# Designing a minibinder against Entamoeba ribosomal protein S12

The target is the putative 40S ribosomal protein S12 of Entamoeba invadens IP1.

Target sequence: MSEENGEAQVAQEVEQVEELSQELKDIKEVLKQAKVQCTLIKGLKQSLKFIENDNALYAFIAEDLDEEDYKKLITALCKEKNIKIVKVPQKSQLAEWTSQAKVNAEGKVVRSTKCSCAVIGKRIRMSDELKRMQAKVQA

Starting binder sequence: SEEEEEIRRIIREIEREAREELREELRKFGGKDDDILLRIFVALFRELQKEFGPDANEEQYRKYARAILRLFRKLIDDDDDD

Predicted starting complex, target first:
């Protein structure tokens, strides 16, 4: 039993995790950039309105969203408007990455967990993260 | 064919009736965003009806219209915090 086989196996696992994590890192950064640039829309109703008004570049939907009917609504409108959908594995990730910090009455930072979907606008500035994300979505 | 035209007429009637029902409900909530929500409803109705096969009947389309209306009621309620 050689250490080389064990290290190669670990290196392969790390490489796969970094590749998957890099894709998710890029999505996380794009959402952060949209938030900073004031072109991040959260929530199903607000997202649908933004898409219908032709302001949307990408929609982001959690793959584990329990409400299949909500997935149908935004998917159908995105199809009609030719908006590409970026899938995020967990709604908790989407909620975290799109949350806005709020300060409660006790002075502590809390965040909203109500985020079934999010949309970024066409005004977003191009970045390396956005470029990489676009390449993966189009492939 | 005459059958295909009759089905299209029934679908348009169902869409119009459901749209008017949604309009009446939106008036109860003050009417904000009525036009855009109605446009979204029509777009969704037409896009999702493409999932029906050629043998779909009137009752299936009416159930579908009712399902979309239920989703819109949920949509209005879920975004009241925004």
């Amino acid at each position: 039993m050689s250490e080389e086989n064990g290290e190669a196996q670990v290196a392969q696992e790390v490489e796969q995790v970094e590749e998957l994590s890099q894709e998710l890192k890029d999505i996380k950064e794009v959402l952060k950039q949209a938030k900073v640039q004031c072109t991040l829309i959260k929530g199903l109703k607000q997202s649908l309105k933004f898409i219908e008004n032709d302001n949307a570049l990408y929609a982001f939907i959690a793959e584990d969203l329990d409400e299949e009917d909500y997935k149908k609504l935004i998917t159908a409108l995105c199809k009609e408007k030719n908006i590409k959908i970026v899938k995020v594995p967990q709604k908790s990730q989407l909620a975290e990455w799109t949350s806005q910090a709020k300060v409660n009455a006790e002075g502590k930072v809390v965040r909203s967990t109500k985020c079934s979907c999010a949309v970024i606008g066409k005004r977003i500035r191009m970045s390396d993260e956005l470029k990489r994300m676009q390449a993966k979505v189009q492939a | 064919s005459e059958e295909e035209e009759e089905i299209r007429r029934i679908i348009r009637e169902i869409e119009r009736e459901a749209r008017e029902e949604l309009r009446e409900e939106l008036r109860k909530f003050g009417g904000k965003d009525d036009d855009i929500l109605l446009r979204i409803f029509v777009a969704l109705f037409r896009e999702l009806q493409k999932e029906f096969g050629p043998d779909a009947n009137e009752e299936q389309y009416r159930k579908y219209a009712r399902a979309i209306l239920r989703l819109f009621r949920k949509l209005i309620d879920d975004d009241d915090d925004d």

All structures and outcomes here are computed predictions, not measurements, and real binding may differ.

## Trial 1

What happens when the binder changes isoleucine 36 to valine in helix 2 and lysine 74 to histidine in helix 3?

Computed binding goes down, and the starting design remains the baseline. Ile36 normally rests against the target's Lys49 and Glu52, and Lys74 against its Tyr70. Both replacements are shorter and may fail to reach, but the variant cannot be placed reliably, and neither mutation can be singled out.

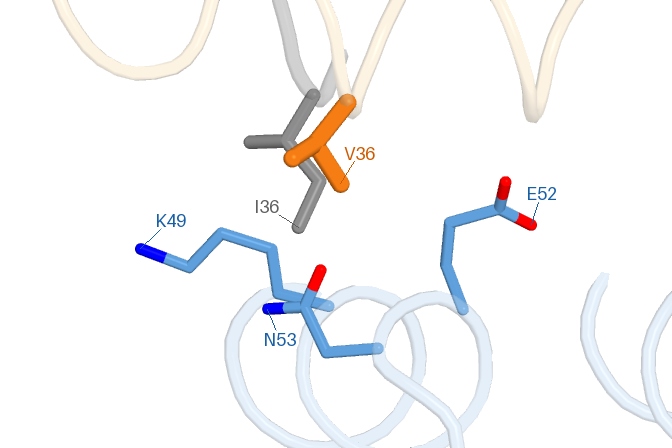
Isoleucine 36 to valine near target Lys49, Glu52 and Asn53, with the old side chain gray, the new one orange and target residues blue. Dashes in these pictures mark polar contacts in a single prediction; some don't hold up in repeat predictions, and the text doesn't count them.

## Trial 2

Does changing glutamate 5 to arginine, in the binder's first helix, make a difference?

The modelled interface is essentially unchanged, so the baseline stays. Neither side chain makes lasting contact with the target, which probably explains why the charge reversal is tolerated. Elsewhere, binder Asp33 gains a salt bridge to target Lys45, with no evident benefit.

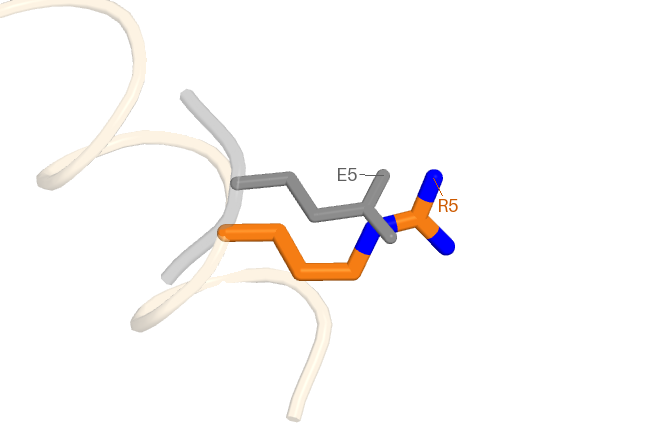
Glutamate 5 to arginine, with no target residue close enough to draw.

## Trial 3

How does the binder fare with arginine 39 to histidine and isoleucine 40 to arginine in helix 2, plus aspartate 79 to leucine in its tail?

The modelled interface deteriorates sharply, and the mutations are dropped. In the baseline, Arg39 forms a salt bridge with target Glu52, Ile40 nestles among target Leu48, Lys49, Glu52 and Leu77, and Asp79 touches target Lys45. The variant has no dependable binding position. Losing the bridge and pushing a charge between leucines are both plausible causes.

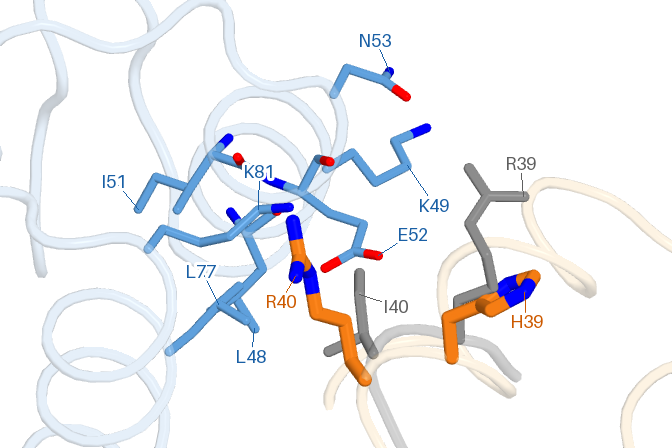
Isoleucine 40 to arginine and arginine 39 to histidine, overlaid on the earlier pose near target Leu48, Lys49, Glu52 and Leu77.

## Trial 4

What does aspartate 79 to tyrosine do on its own in the binder's tail?

Computed binding goes down, so aspartate stays. Asp79 lies against target Lys45, whereas with tyrosine the prediction settles on no clear arrangement. A small acidic side chain probably suits this positively charged neighbor better than a bulky, neutral ring.

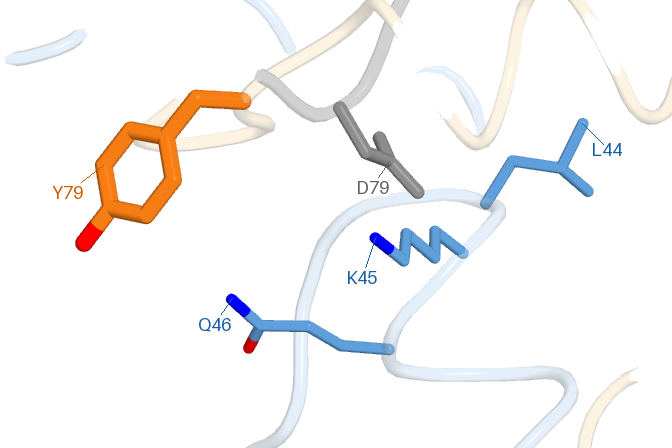
Aspartate 79 to tyrosine beside target Leu44, Lys45 and Gln46.

## Trial 5

What follows from arginine 39 to phenylalanine and isoleucine 40 to glutamine in binder helix 2, with leucine 71 to arginine in helix 3?

Computed binding goes down steeply, leaving the baseline in place. Phenylalanine cannot replace the salt bridge to target Glu52. Polar groups also replace Ile40, beside target Leu48 and Leu77, and Leu71, beside target Asp69 and Leu73. Any of these could be costly, and the variant's placement is too uncertain to show new contacts.

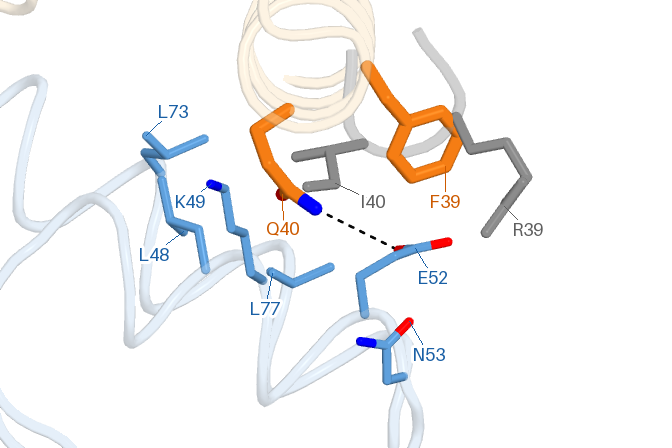
Isoleucine 40 to glutamine and arginine 39 to phenylalanine near target Leu48, Glu52 and Leu77.

## Trial 6

How does the binder respond to leucine 71 to isoleucine and lysine 74 to arginine, both in helix 3?

Computed binding holds steady, and the pair is not adopted. Ile71 keeps leucine's contacts with target Asp69 and Leu73 and adds Tyr70, while Arg74 leans on that same tyrosine as lysine did. Preserving hydrophobicity at one position and a long, positive side chain at the other seems to preserve the fit.

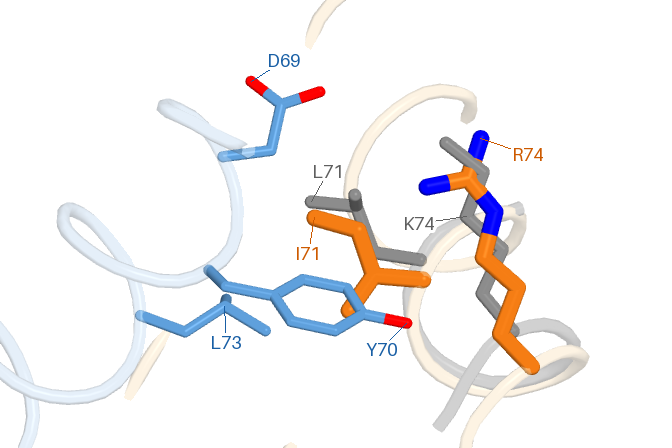
Leucine 71 to isoleucine and lysine 74 to arginine beside target Asp69, Tyr70 and Leu73.

## Trial 7

What is the effect of aspartate 34 to alanine, alanine 43 to serine and glutamate 47 to tyrosine, all in binder helix 2?

The modelled interface improves greatly, and this variant becomes the baseline. Position 34 has no regular target contact before or after. Ala43 only grazed target Leu77 and Glu80, but serine's hydroxyl hydrogen-bonds to Glu52. Tyr47 gives up glutamate's salt bridge to target Lys79, yet lies across Ala76, Lys79 and now Glu80.

Binder Arg39 also gains a hydrogen bond to target Asn53, while binder Arg46 packs against target Glu80 and binder Lys50 forms a salt bridge with it. Removing an acid near Glu80 may help, though the credit cannot be divided among the mutations.

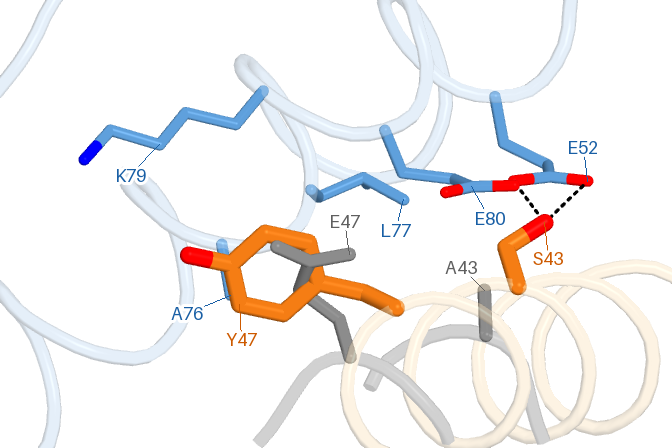
Glutamate 47 to tyrosine and alanine 43 to serine with target Glu52, Ala76, Lys79 and Glu80.

## Trial 8

Does isoleucine 76 to leucine, in binder helix 3, alter the prediction?

There is little change in computed binding, and isoleucine is retained. Ile76 has no persistent target contact, and leucine merely brushes target Lys45, so the position appears peripheral. Binder Tyr47 loses touch with target Glu80 at no apparent cost.

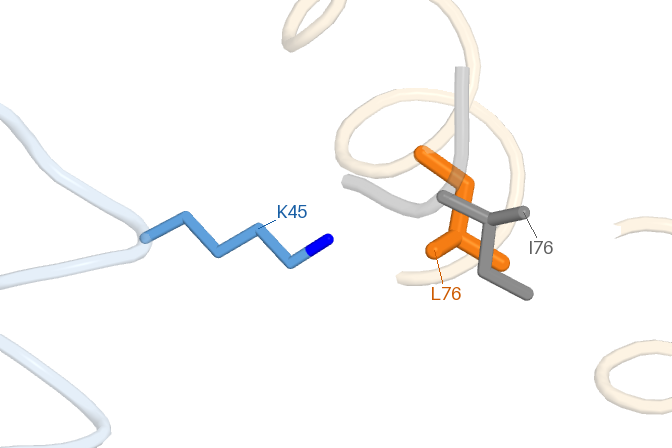
Isoleucine 76 to leucine near target Lys45.

## Trial 9

What happens with aspartate 33 to alanine, in the binder loop before helix 2, plus leucine 71 to isoleucine and leucine 75 to valine in helix 3?

A large deterioration of the modelled interface follows, and the baseline stands. Asp33 had salt bridges to target Lys45 and Lys49, Leu71 touched target Asp69 and Tyr70, and Leu75 sat against target Leu44 and Lys45. No trustworthy pose emerges for the variant. Since Ile71 was tolerated in trial 6, the lost charge and the shorter valine are likelier causes.

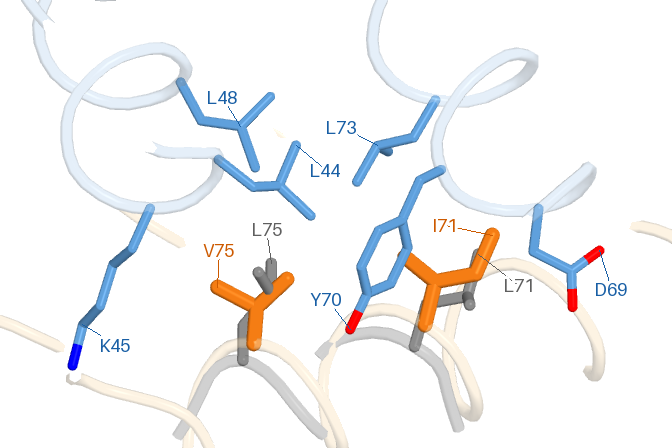
Leucine 71 to isoleucine and leucine 75 to valine near target Leu44, Lys45, Asp69 and Tyr70.

## Trial 10

What comes of leucine 37 to tyrosine in binder helix 2?

Computed binding goes up, and Tyr37 joins the baseline. Leucine made no consistent target contact, whereas tyrosine reaches target Lys49. An aromatic ring can lie along lysine's hydrocarbon stem, which plausibly explains the gain. Binder Leu75 and Asp78 also acquire hydrogen bonds to target Lys45 through backbone atoms.

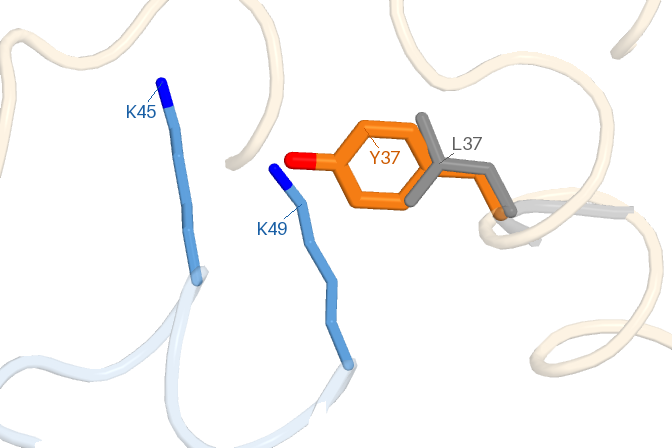
Leucine 37 to tyrosine with target Lys45 and Lys49.

## Trial 11

How does leucine 75 to aspartate, in binder helix 3, play out?

The modelled interface deteriorates severely, so leucine stays. Asp75 still touches target Lys45 but loses the backbone hydrogen bond to it and the packing against target Leu44. Binder Lys74 also parts from target Glu67 and Tyr70, and binder Tyr47 from target Glu80. Despite the nearby lysine, this position seems to need hydrophobic packing more than a negative charge.

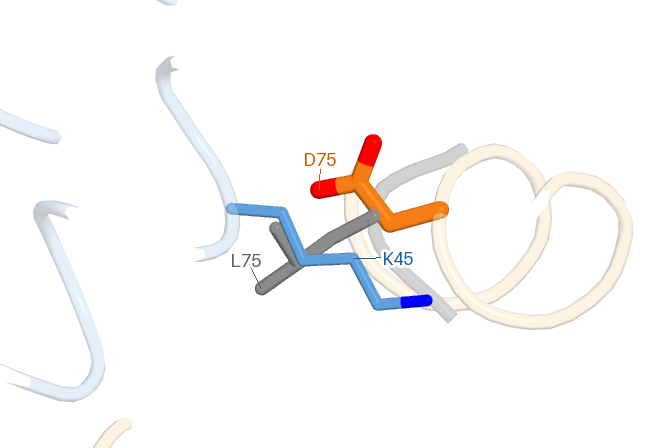
Leucine 75 to aspartate near target Lys45, with the old binder overlaid on the new pose.

## Trial 12

What results from leucine 44 to phenylalanine in binder helix 2, leucine 71 to histidine in helix 3 and aspartate 81 to asparagine in the tail?

Computed binding goes down a long way, and none is kept. Phe44 meets the same target residues as leucine: Leu73, Ala76 and Leu77. His71 adds a hydrogen bond to target Asp69 and contact with Leu73. Asn81 settles against target Leu44 and Lys45, where aspartate only skimmed Lys45.

Binder Lys74 loses its bridge to target Glu67, and binder Tyr47 its contact with target Glu80, but the contacts hardly explain so large a drop. Crowding by phenylalanine is one possibility.

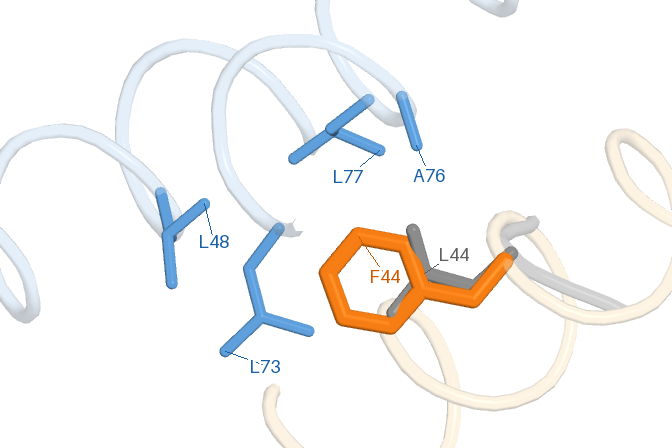
Leucine 44 to phenylalanine among target Leu48, Leu73, Ala76 and Leu77.

## Trial 13

Where do arginine 46 to histidine and tyrosine 47 to glutamine in binder helix 2, with leucine 75 to tryptophan in helix 3, leave the design?

They bring computed binding down and are discarded. His46 adds a hydrogen bond to its existing target partner, Glu80, and Gln47 keeps tyrosine's neighbors. Trp75 trades packing against target Lys45 for Leu48 and Leu73, while retaining Leu44. However, binder Ile40 separates from target Leu77, and binder Lys74 loses its bridge to target Glu67. The big ring may displace the helices, though the other mutations could contribute.

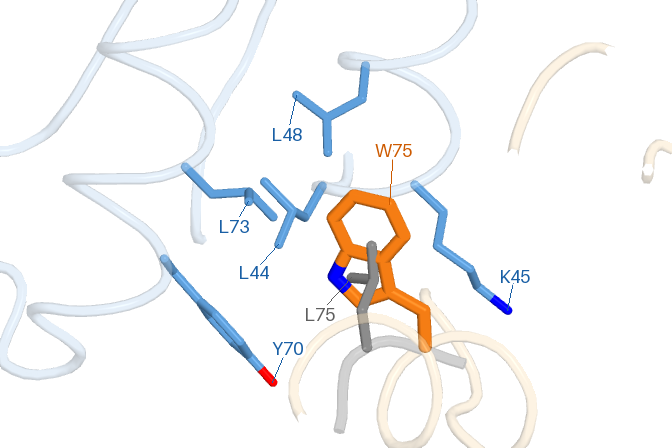
Leucine 75 to tryptophan near target Leu44, Lys45, Leu48 and Leu73.

## Trial 14

What do serine 43 to histidine in helix 2 and aspartate 82 to isoleucine at the binder's tip do together?

The modelled interface deteriorates, and the baseline is unchanged. His43 keeps the hydrogen bond to target Glu52 and presses against Leu77 and Glu80. Asp82 had only glancing contacts, while Ile82 rests on target Tyr70 and pairs its backbone with that of Ser116. Yet the binder's Tyr47 and Lys74 lose their links to target Glu80 and Glu67, respectively. The new contacts may come at the expense of the overall fit.

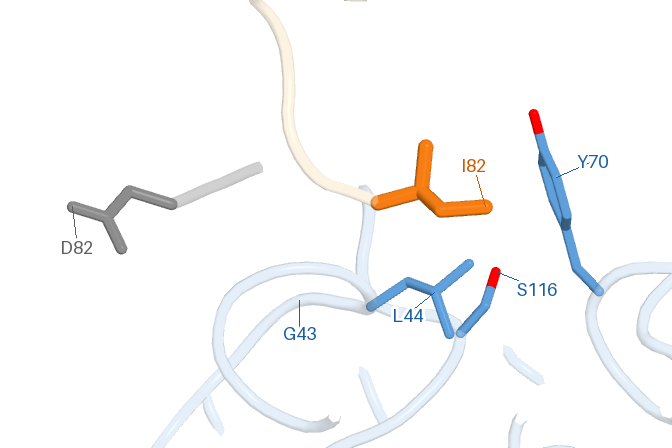
Aspartate 82 to isoleucine near target Tyr70 and Ser116, with the old binder overlaid on the new pose.

## Trial 15

How does the binder do with leucine 44 to valine in helix 2, and leucine 71 to arginine and leucine 75 to glutamate in helix 3?

Computed binding goes down, so the leucines remain. Val44 keeps target Leu77 but no longer reaches Leu73 or Ala76. Arg71 forms a salt bridge with target Glu67, while binder Lys74 loses both that residue and target Tyr70. Glu75 retains leucine's contacts and adds a hydrogen bond to the backbone of target Lys45. The added polar interactions apparently fail to make up for thinner hydrophobic packing.

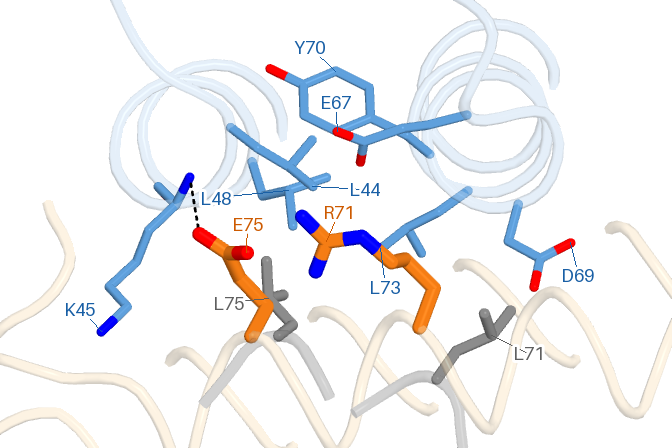
Leucine 75 to glutamate and leucine 71 to arginine near target Leu44, Lys45, Glu67 and Leu73.

## Trial 16

What happens when the binder changes leucine 71 to isoleucine in helix 3 and aspartate 81 to proline in its tail?

The modelled interface improves, and both mutations enter the baseline. Ile71 adds target Leu73 to the existing contact with Asp69. Where Asp81 scarcely reached target Lys45, Pro81 tucks against Leu44, Lys45 and Tyr70. Binder Arg70 and Lys74 gain salt bridges to target Asp69, and binder Leu75 now meets target Tyr70. Proline's rigid, nonpolar ring may steady the tail, but its effect is not isolated.

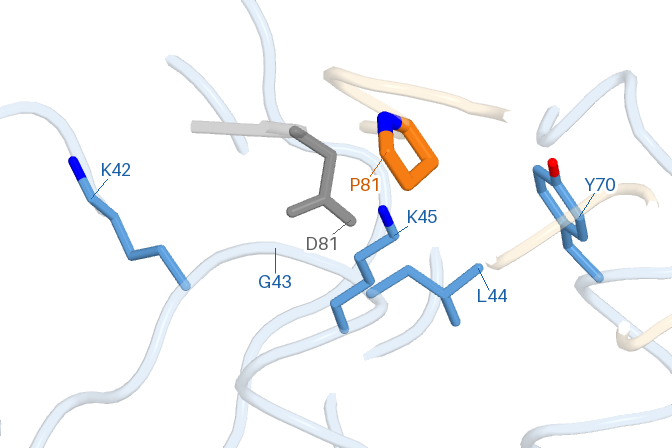
Aspartate 81 to proline beside target Leu44, Lys45 and Tyr70.

## What the predictions favor

The best design combines the mutations of trials 7, 10 and 16, and its computed binding is far above that of the start.

Final binder sequence: SEEEEEIRRIIREIEREAREELREELRKFGGKDADIYLRIFVSLFRYLQKEFGPDANEEQYRKYARAILRIFRKLIDDDDPD

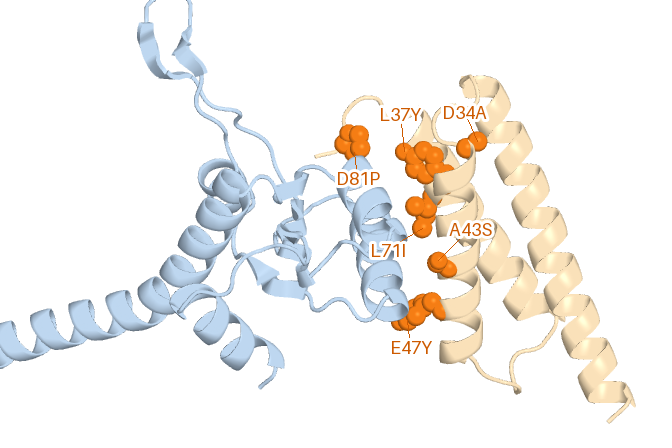
The final complex, with the target pale blue, the binder pale orange and side chains that differ from the start as orange spheres.

The predictions favor medium-sized hydrophobic side chains at the center: binder Ile40, Leu44, Ile71 and Leu75, covering the target's Leu44, Leu48, Leu73, Ala76 and Leu77. At the edges they favor binder Ile36 and Tyr37 against target Lys49, binder Tyr47 across target Lys79 and Glu80, and binder Pro81 beside target Tyr70.

Around this core, the favored polar groups complement the target. Binder Asp33 pairs with target Lys49, and binder Asp79 lies in an acidic tail near target Lys45. Binder Arg39 and the small Ser43 engage target Glu52, binder Lys50 meets target Glu80, and binder Arg70 and Lys74 face the target's acidic Glu67 and Asp69.

The clearest things to avoid are aspartate at binder position 75 and tyrosine at 79, each of which lowers computed binding alone. Combined mutations also argue, less decisively, against making the core polar, markedly resizing its side chains or removing the charges at binder positions 33 and 39, even when new contacts appear elsewhere.